Side-chain choices for a minibinder against a mannosaminyltransferase

The target is N-acetylglucosaminyldiphosphoundecaprenol N-acetyl-beta-D-mannosaminyltransferase, a bacterial sugar-transfer enzyme. Its site is a mostly helical surface where hydrophobic side chains lie among several arginines.

Target sequence: MRVQTSDSRQTSAPNSMGSFEWTNVLGVRISAVNLKSATGLIQKAVAEGKKEYVCVRDAHGVVRCQTDPELRSVHNRAFLVTPDGMPLVWALKHAGHSESGRVYGPDLMLSVFEAGRANGLRHFIYGATTKTLEQLQARLLLRFPEALIVGSYAPPFRELSKQEEGDIVDRINRSGADIIWVGLGSPKQELWMARMRERLDASMLIGVGAAFDFHAGLKRQAPRIIQRSGFEWAFRLLCEPRRLWLRYAVVVPTFISLTIVQRLGLRTFPIADEVGGSSASRQRM

The binder has 65 residues, forming two helices joined by a loop.

Starting binder: GKEAALQEIKAFLLFFFNAAKRDYLNMKSTYYKYADEPDEELEEWFDEFGELLDFHAKIIDKTFN

Here is the predicted structure of the unmutated complex.
């Protein structure tokens, strides 16, 4: 019976990796979750031994997927694409998912660390710099003394060779990590997680972007002023607020305009990978 | 109609896009005209933001044309 239990809003998900509610936002399956439910879904998937990855996504990232089919496919194959920002939360609520809430990467990291203490979840931290990872681990262990951080790795600022990549895969797998936190920045971290998923034994790969610097206490430094002259110093000071404003002035109107176009049915934004109830594209990996 | 709605949405988006592009170009022009020494971080930002503008211009063209 299709009463109101599932046929239009609940578990119409074609993704065999997990059944949960979602909505199509510009061709991206955005998970209808909040911090609590996202944490619970992750814990459950780990307890069940599933091999998945999670993307934390904002409006900019969704717009980016519009013209990048590989990135869109990566997001649409994720276990969760959590709404990192009110525009996505509003889109979910408008689609009828009233319990949706913002899932911000730094908050998700703390929430999963907190929830996993009782079950001895093992965490591996991949990304950032050596200094960032040292400070991050110290602060996480101060906050969560029982947490099991079984390893960390700060990759060089270049691409790894095949040999280097194989070595780090072996290192991560030998650590016994249940969860790998990935801090490489978007879109690099999402692409990395999708590419590496099958080689890594950990149940959950979670891309959290700037959460590492945030929790390490190293974020939000003002841009360094290296210039000696008054012009360069003053020019730099006047540029900083404009750089932030410029990003918003491009991204937000684009997201709003495209979602109105989608909502009014003026254009379609298909989730191409749902055609893949053919797991053929995923099996190719 | 449908085309009228698309044109109104397009106008809204172009208002903000063109304002941002103009401010970016002004900032970039001022920097390269008057700066005595390279500022590597800022020059990288100019390149990255220029790519963002190009990317959004393609989205506008794809969606509304």
């Amino acid at each position: 019976m299709r009463v109101q239990t599932s046929d239009s809003r609940q578990t119409s998900a074609p993704n065999s990796m997990g059944s949960f509610e979602w909505t199509n936002v510009l061709g991206v399956r955005i998970s209808a979750v909040n911090l609590k439910s996202a944490t619970g879904l992750i814990q459950k998937a780990v307890a069940e031994g599933k091999k998945e990855y999670v993307c934390v996504r904002d409006a900019h990232g969704v717009v980016r997927c519009q013209t990048d089919p590989e990135l869109r496919s990566v997001h649409n194959r994720a276990f969760l694409v959590t709404p990192d920002g009110m525009p996505l939360v509003w889109a979910l609520k408008h689609a009828g998912h009233s319990e949706s809430g913002r899932v911000y990467g730094p908050d998700l990291m703390l929430s999963v660390f907190e929830a996993g203490r009782a079950n001895g979840l093992r965490h591996f931290i991949y990304g950032a710099t050596t200094k960032t990872l040292e400070q991050l681990q110290a602060r996480l262990l101060l906050r969560f003394p029982e947490a099991l951080i079984v390893g960390s790795y700060a990759p060089p600022f270049r691409e790894l060779s095949k040999q280097e990549e194989g070595d780090i895969v072996d290192r991560i797998n030998r650590s016994g990590a249940d969860i790998i936190w990935v801090g490489l920045g978007s879109p690099k971290q999402e692409l990395w997680m999708a590419r590496m998923r099958e080689r890594l034994d950990a149940s959950m790969l979670i891309g959290v972007g700037a959460a590492f610097d945030f929790h390490a206490g190293l974020k939000r430094q003002a841009p360094r002023i290296i210039q000696r002259s008054g012009f360069e110093w003053a020019f730099r000071l006047l540029c900083e607020p404009r750089r932030l404003w410029l990003r918003y002035a491009v991204v937000v109107p684009t997201f709003i305009s495209l979602t109105i176009v989608q909502r009014l049915g003026l254009r379609t934004f298909p989730i191409a990978d749902e055609v893949g109830g053919s797991s053929a594209s995923r099996q190719r990996m | 109609g449908k085309e009228a709605a698309l044109q109104e949405i397009k106008a809204f988006l172009l208002f903000f896009f063109n304002a941002a592009k103009r401010d970016y170009l002004n900032m970039k022009s001022t920097y390269y005209k008057y700066a005595d020494e390279p500022d590597e971080e800022l020059e990288e930002w100019f390149d990255e933001f220029g790519e963002l503008l190009d990317f959004h211009a393609k989205i506008i063209d794809k969606t509304f044309n």

Every verdict on binding here rests on a predicted score for the interface, and the structures too are computed rather than measured. Each variant is compared with the parent sequence, the best design so far. Changes are always in the binder, and the residues it touches are the target's.

1. What happens with threonine in place of Leu13 and lysine in place of Asp36? Leu13 rests against target Pro253, Thr254 and Ser257, while Asp36 makes a backbone hydrogen bond to the like-charged Glu232. Result: The score is about level, and the parent sequence stays. Thr13 hydrogen-bonds to Ser257 but loses its other partners. Lys36 keeps the backbone bond without the repulsion, so gains and losses may cancel.

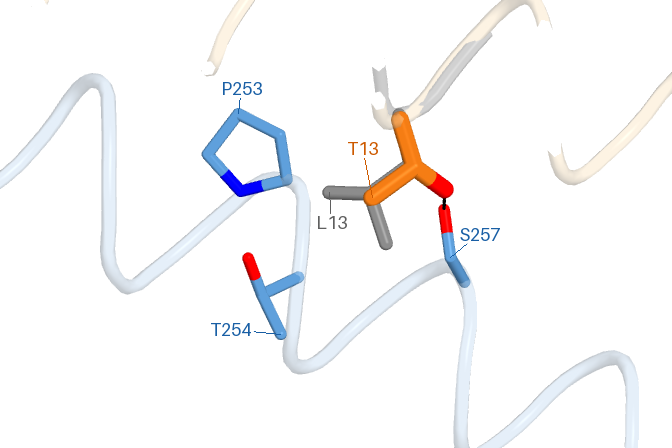
Threonine (orange) in place of Leu13 (gray), with target Pro253, Thr254 and Ser257 (blue). Dashes in these pictures mark polar contacts in a single prediction; the text goes by what most predictions agree on, which may be fewer bonds.

2. How about leucine in place of both Phe12 and Tyr24? In the first helix, Phe12 lies against target Pro253 and Tyr24 grazes Leu246. Result: This variant is far inferior by the score. No reliable pose emerges, so contacts cannot tell us which aromatic ring is missed.

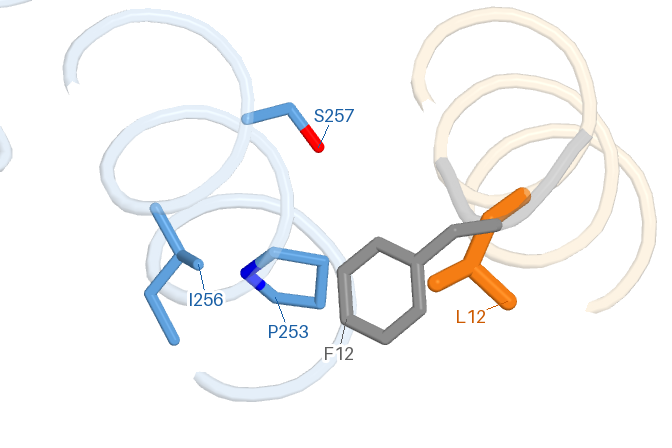
Leucine in place of Phe12, overlaid on the parent pose, with target Pro253, Ile256 and Ser257.

3. What follows from tyrosine in place of Glu37 and methionine in place of Phe49? Glu37 forms a salt bridge with target Arg228, and Phe49 touches Leu246. Result: The score hardly moves, so neither change is kept. Tyr37 trades the bridge for a backbone hydrogen bond to Glu232. Flexible Met49 adds Arg247 and Val250 as partners, perhaps compensating.

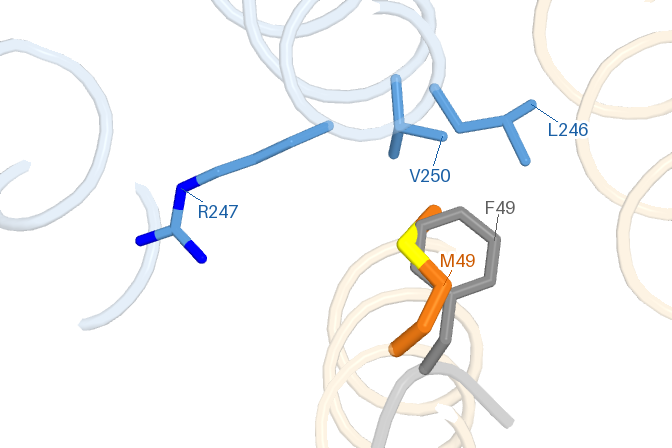
Methionine in place of Phe49, with target Leu246, Arg247 and Val250.

4. What would you expect of methionine in place of Asn26 and leucine in place of Lys62? Asn26 brushes target Arg242, while Lys62 hydrogen-bonds to the backbone of Gln66. Result: A near tie leaves the parent sequence standing. Met26 finds no lasting partner and Leu62 only skims Thr67, suggesting that the lost bond matters little.

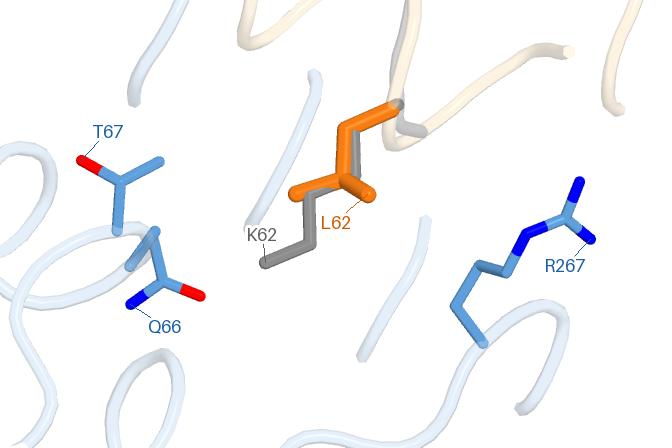
Leucine in place of Lys62, with target Gln66, Thr67 and Arg267.

5. And glutamate in place of Leu25, with serine in place of Ala35? Leu25 has no consistent target contact, and Ala35, in the loop, grazes Phe231 and Glu232. Result: The variant scores about the same and is set aside. Both positions remain peripheral, which probably explains this, although binder Asp39 gains a salt bridge to Arg228.

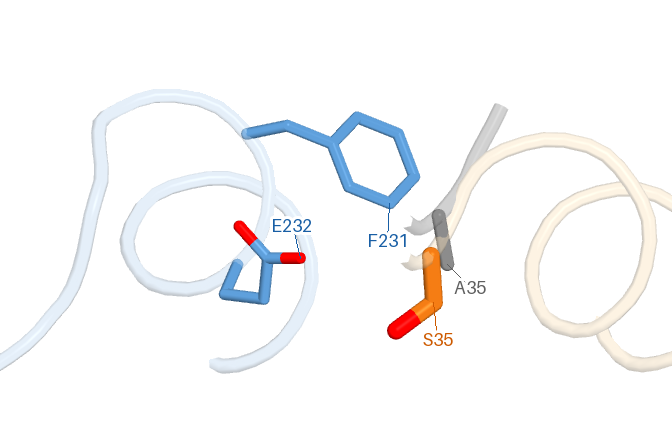
Serine in place of Ala35, with target Phe231 and Glu232.

6. How does the second helix take isoleucine in place of Leu42 and asparagine in place of Ile59? Leu42 meets target Phe235, Arg236 and Arg243, while Ile59 meets Val63 and Leu258. Result: By the score, the pair is far inferior, and the binder cannot be placed with confidence. A polar amide facing hydrophobic partners is a plausible cause, but altered branching at position 42 could also contribute.

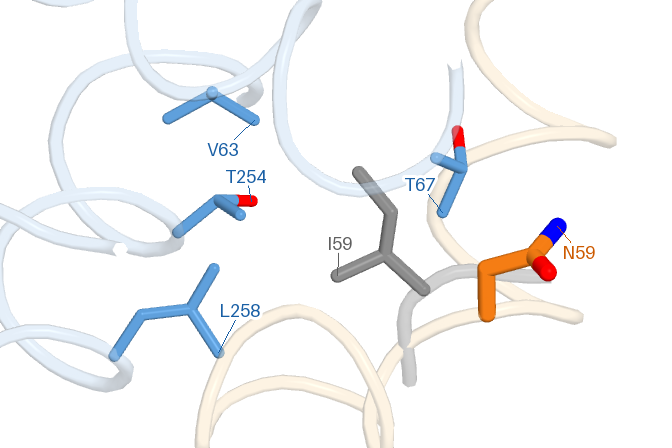
Asparagine in place of Ile59, overlaid on the parent pose, with target Val63, Thr67, Thr254 and Leu258.

7. What comes of isoleucine in place of Leu6 and serine in place of Phe16? Leu6 contacts target Val261 and Leu266, and Phe16 leans on Pro253. Result: The score is essentially unchanged, and the parent sequence stays. Ile6 retains only Leu266. Ser16 still touches Pro253 and hydrogen-bonds to the backbone of Ala249, possibly making up for lost packing.

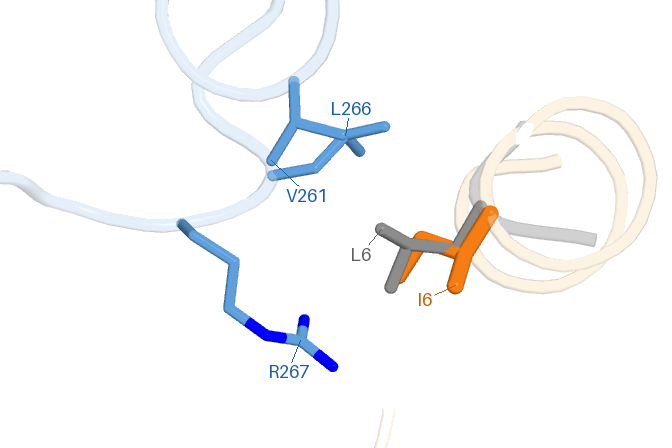
Isoleucine in place of Leu6, with target Val261, Leu266 and Arg267.

8. What about glutamate in place of Asp23, with serine in place of Ala35? Asp23 pairs with target Arg242 and touches Leu246, while Ala35 brushes Phe231 and Glu232. Result: The variant is on a par with the parent sequence, which remains. The longer acid preserves both contacts, so either length seems to fit. A new hydrogen bond from Ser35 to Glu232 brings no evident net benefit.

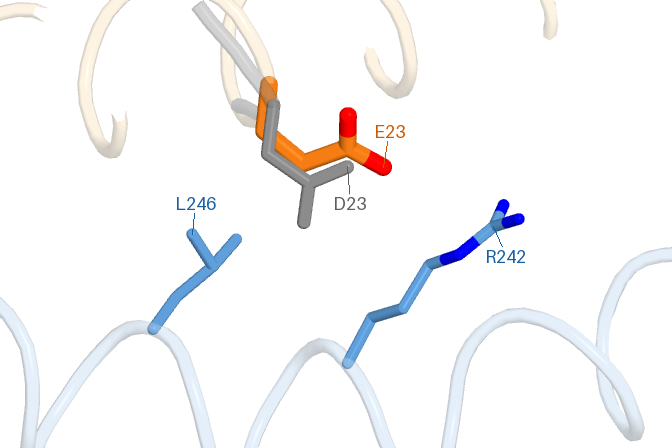
Glutamate in place of Asp23, with target Arg242 and Leu246.

9. Where would you rank asparagine in place of Tyr34 with valine in place of Ile59? Tyr34 lies against target Phe231, and Ile59 against Val63 and Leu258. Result: This variant is superior by the score and becomes the parent sequence. Asn34 still meets Phe231, while Val59 keeps both partners and adds Gln66. Unlike asparagine at position 59, valine stays hydrophobic, which probably suits this patch, though neither change can be credited alone.

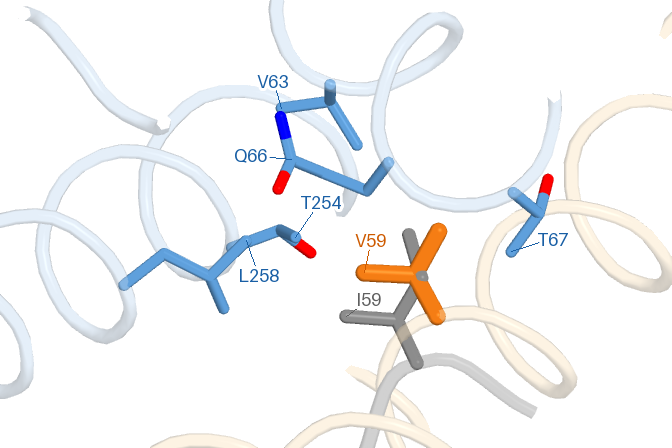
Valine in place of Ile59, with target Val63, Gln66 and Leu258.

10. What happens with phenylalanine in place of Leu13 and histidine in place of Tyr24? Leu13 sits among target Pro253, Thr254 and Ser257, and Tyr24 just reaches Leu246. Result: The score marks this variant as far inferior, and its pose is unreliable. Phenylalanine may be too bulky here. Yet variant 2 also removes Tyr24, so that residue may matter more than its contacts suggest.

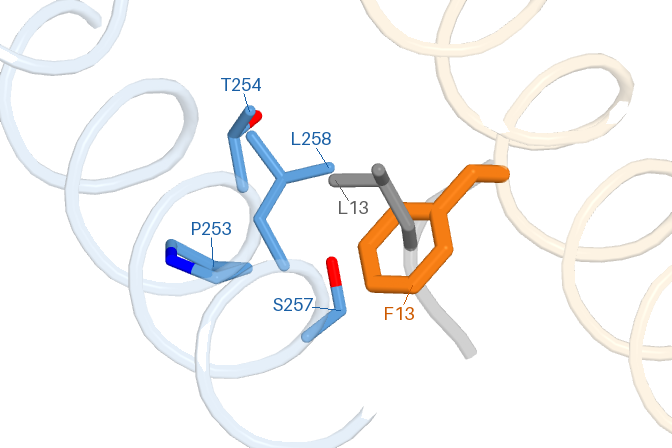
Phenylalanine in place of Leu13, overlaid on the parent pose, with target Pro253, Thr254 and Ser257.

11. How do leucine in place of Ala5 and asparagine in place of Asp39 fare? Ala5 scarcely reaches target Leu266, while Asp39 forms salt bridges with Arg228 and Arg236. Result: The pair is superior by the score, and both changes carry forward. Leu5 now rests on Leu266, and Asn39 exchanges the bridges for a hydrogen bond to Glu232. Binder Asp36 loses both its bond and its charge clash with Glu232. Added packing, reduced repulsion or both may account for the gain.

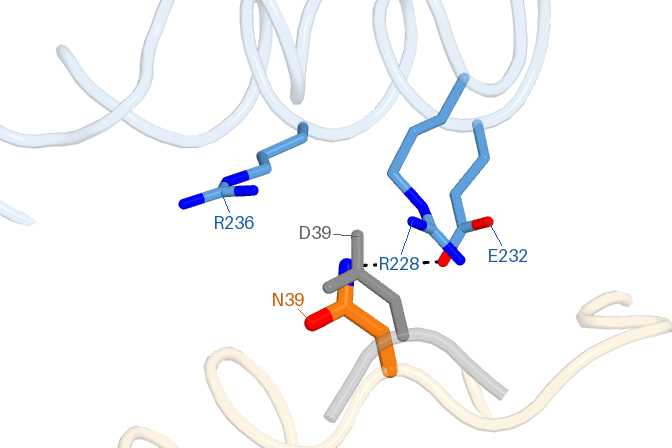
Asparagine in place of Asp39, with target Arg228, Glu232 and Arg236.

12. What of tryptophan in place of Glu41 and isoleucine in place of Phe55? In this parent sequence, Glu41 forms a salt bridge with target Arg243 and Phe55 touches Arg64. Result: Superior by the score, this variant takes over as the parent sequence. Trp41 lies against Pro223 and Arg243, and Ile55 against His60 and Arg64. Binder Glu51 gains a salt bridge to Arg64, binder His56 a hydrogen bond to His60, and binder Phe17 a contact with Val250. The smaller residue at 55 may let its neighbours settle closer, but the two changes are not separated.

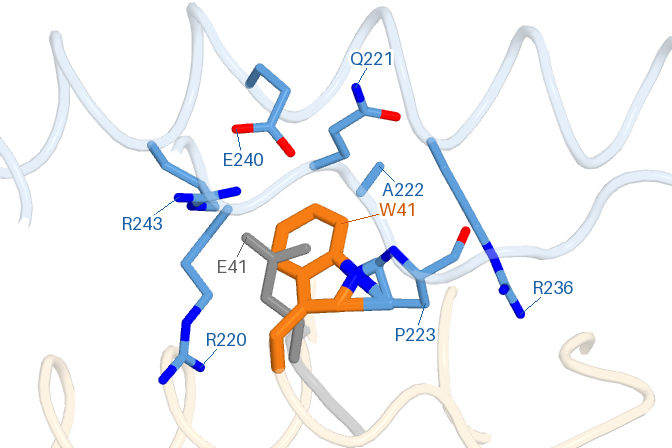
Tryptophan in place of Glu41, with target Pro223, Arg236 and Arg243.

13. What follows from valine in place of Leu13 and methionine in place of Phe64? Leu13 touches target Pro253, Thr254 and Ser257, and Phe64 touches Val261. Result: Little separates the scores, so the parent sequence holds. Val13 keeps only Thr254, while Met64 shifts to Ser257 and Leu258, perhaps covering some of the surface left open.

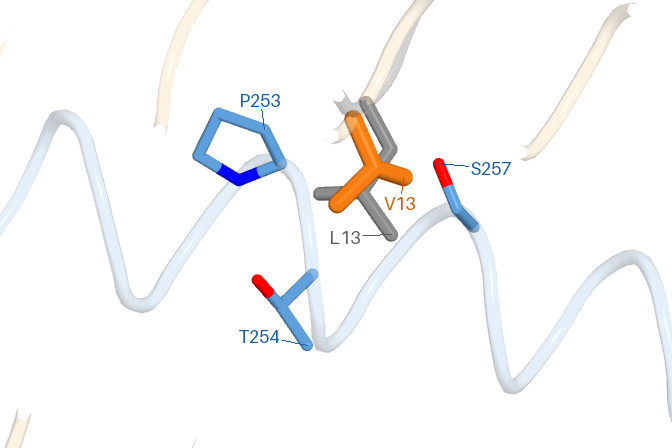
Valine in place of Leu13, with target Pro253, Thr254 and Ser257.

14. How would you judge tryptophan in place of Glu37 and serine in place of Ile55? Glu37 pairs with target Arg228, and Ile55 contacts His60 and Arg64. Result: The variant is inferior by the score and is dropped. Trp37 has no stable partner, Ser55 only grazes His60 and Arg64, and binder Glu51 loses its salt bridge. Since variant 3 tolerates losing Glu37, the small polar serine is the likelier cause, though this is unproven.

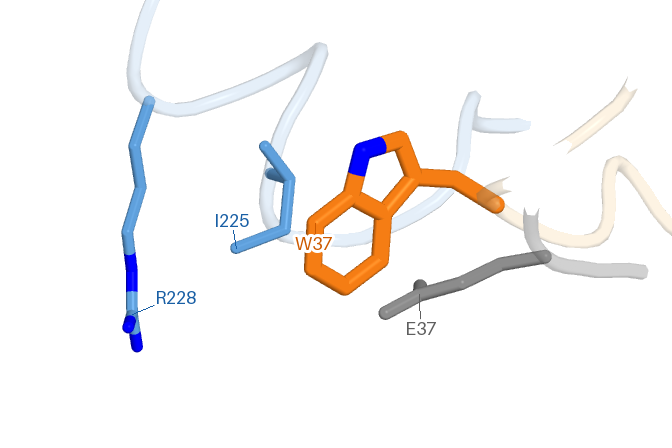
Tryptophan in place of Glu37, with target Ile225 and Arg228.

15. What do glutamate in place of Trp41 and tyrosine in place of His56 bring? Trp41 touches target Pro223 and Arg243. His56 hydrogen-bonds to His60 and Thr254 amid Val63, Val250 and Val251. Result: The score is about even, and the parent sequence stays. Glu41 forms a salt bridge with Arg236, while Tyr56 keeps the packing and the His60 bond but loses the Thr254 bond. Either tryptophan is dispensable or tyrosine offsets its loss.

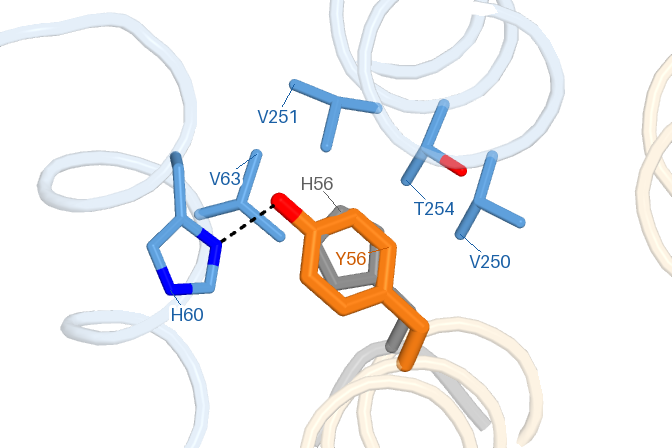
Tyrosine in place of His56, with target His60, Val63, Val250, Val251 and Thr254.

The best design overall is variant 12, which differs from the start by Leu5, Asn34, Asn39, Trp41, Ile55 and Val59. It is far superior to the start by the score, and its interface is predicted with confidence.

Final binder: GKEALLQEIKAFLLFFFNAAKRDYLNMKSTYYKNADEPNEWLEEWFDEFGELLDIHAKVIDKTFN

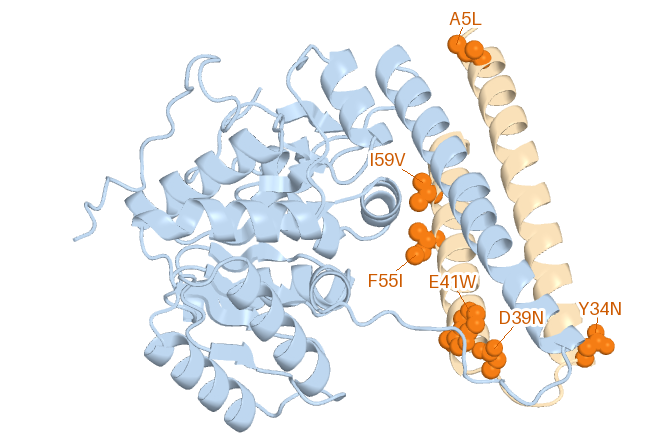
The final complex, with the target pale blue, the binder pale orange and side chains that differ from the start as orange spheres.

So what does this target want? Along the binder's first helix, the predictions favor aliphatic side chains at 5, 6, 9 and 13, covering the target from Pro253 to Leu266, and an acid at 23 facing Arg242. Along the second, they favor large hydrophobic residues at 45, 49 and 52 against target Leu246 to Val251, compact hydrophobic ones at 55 and 59 near His60 and Val63, and a hydrogen-bonding ring at 56. Binder Glu51 can pair with Arg64, but salt bridges seem optional around the loop, where neutral Asn39 and either tryptophan or glutamate at 41 serve.

The predictions argue against small polar residues at binder positions 55 and 59, a bulky ring at 13, and removal of Phe12, Tyr24 or Leu42. Each of these cautions comes from paired changes, so the blame on any single position remains an inference.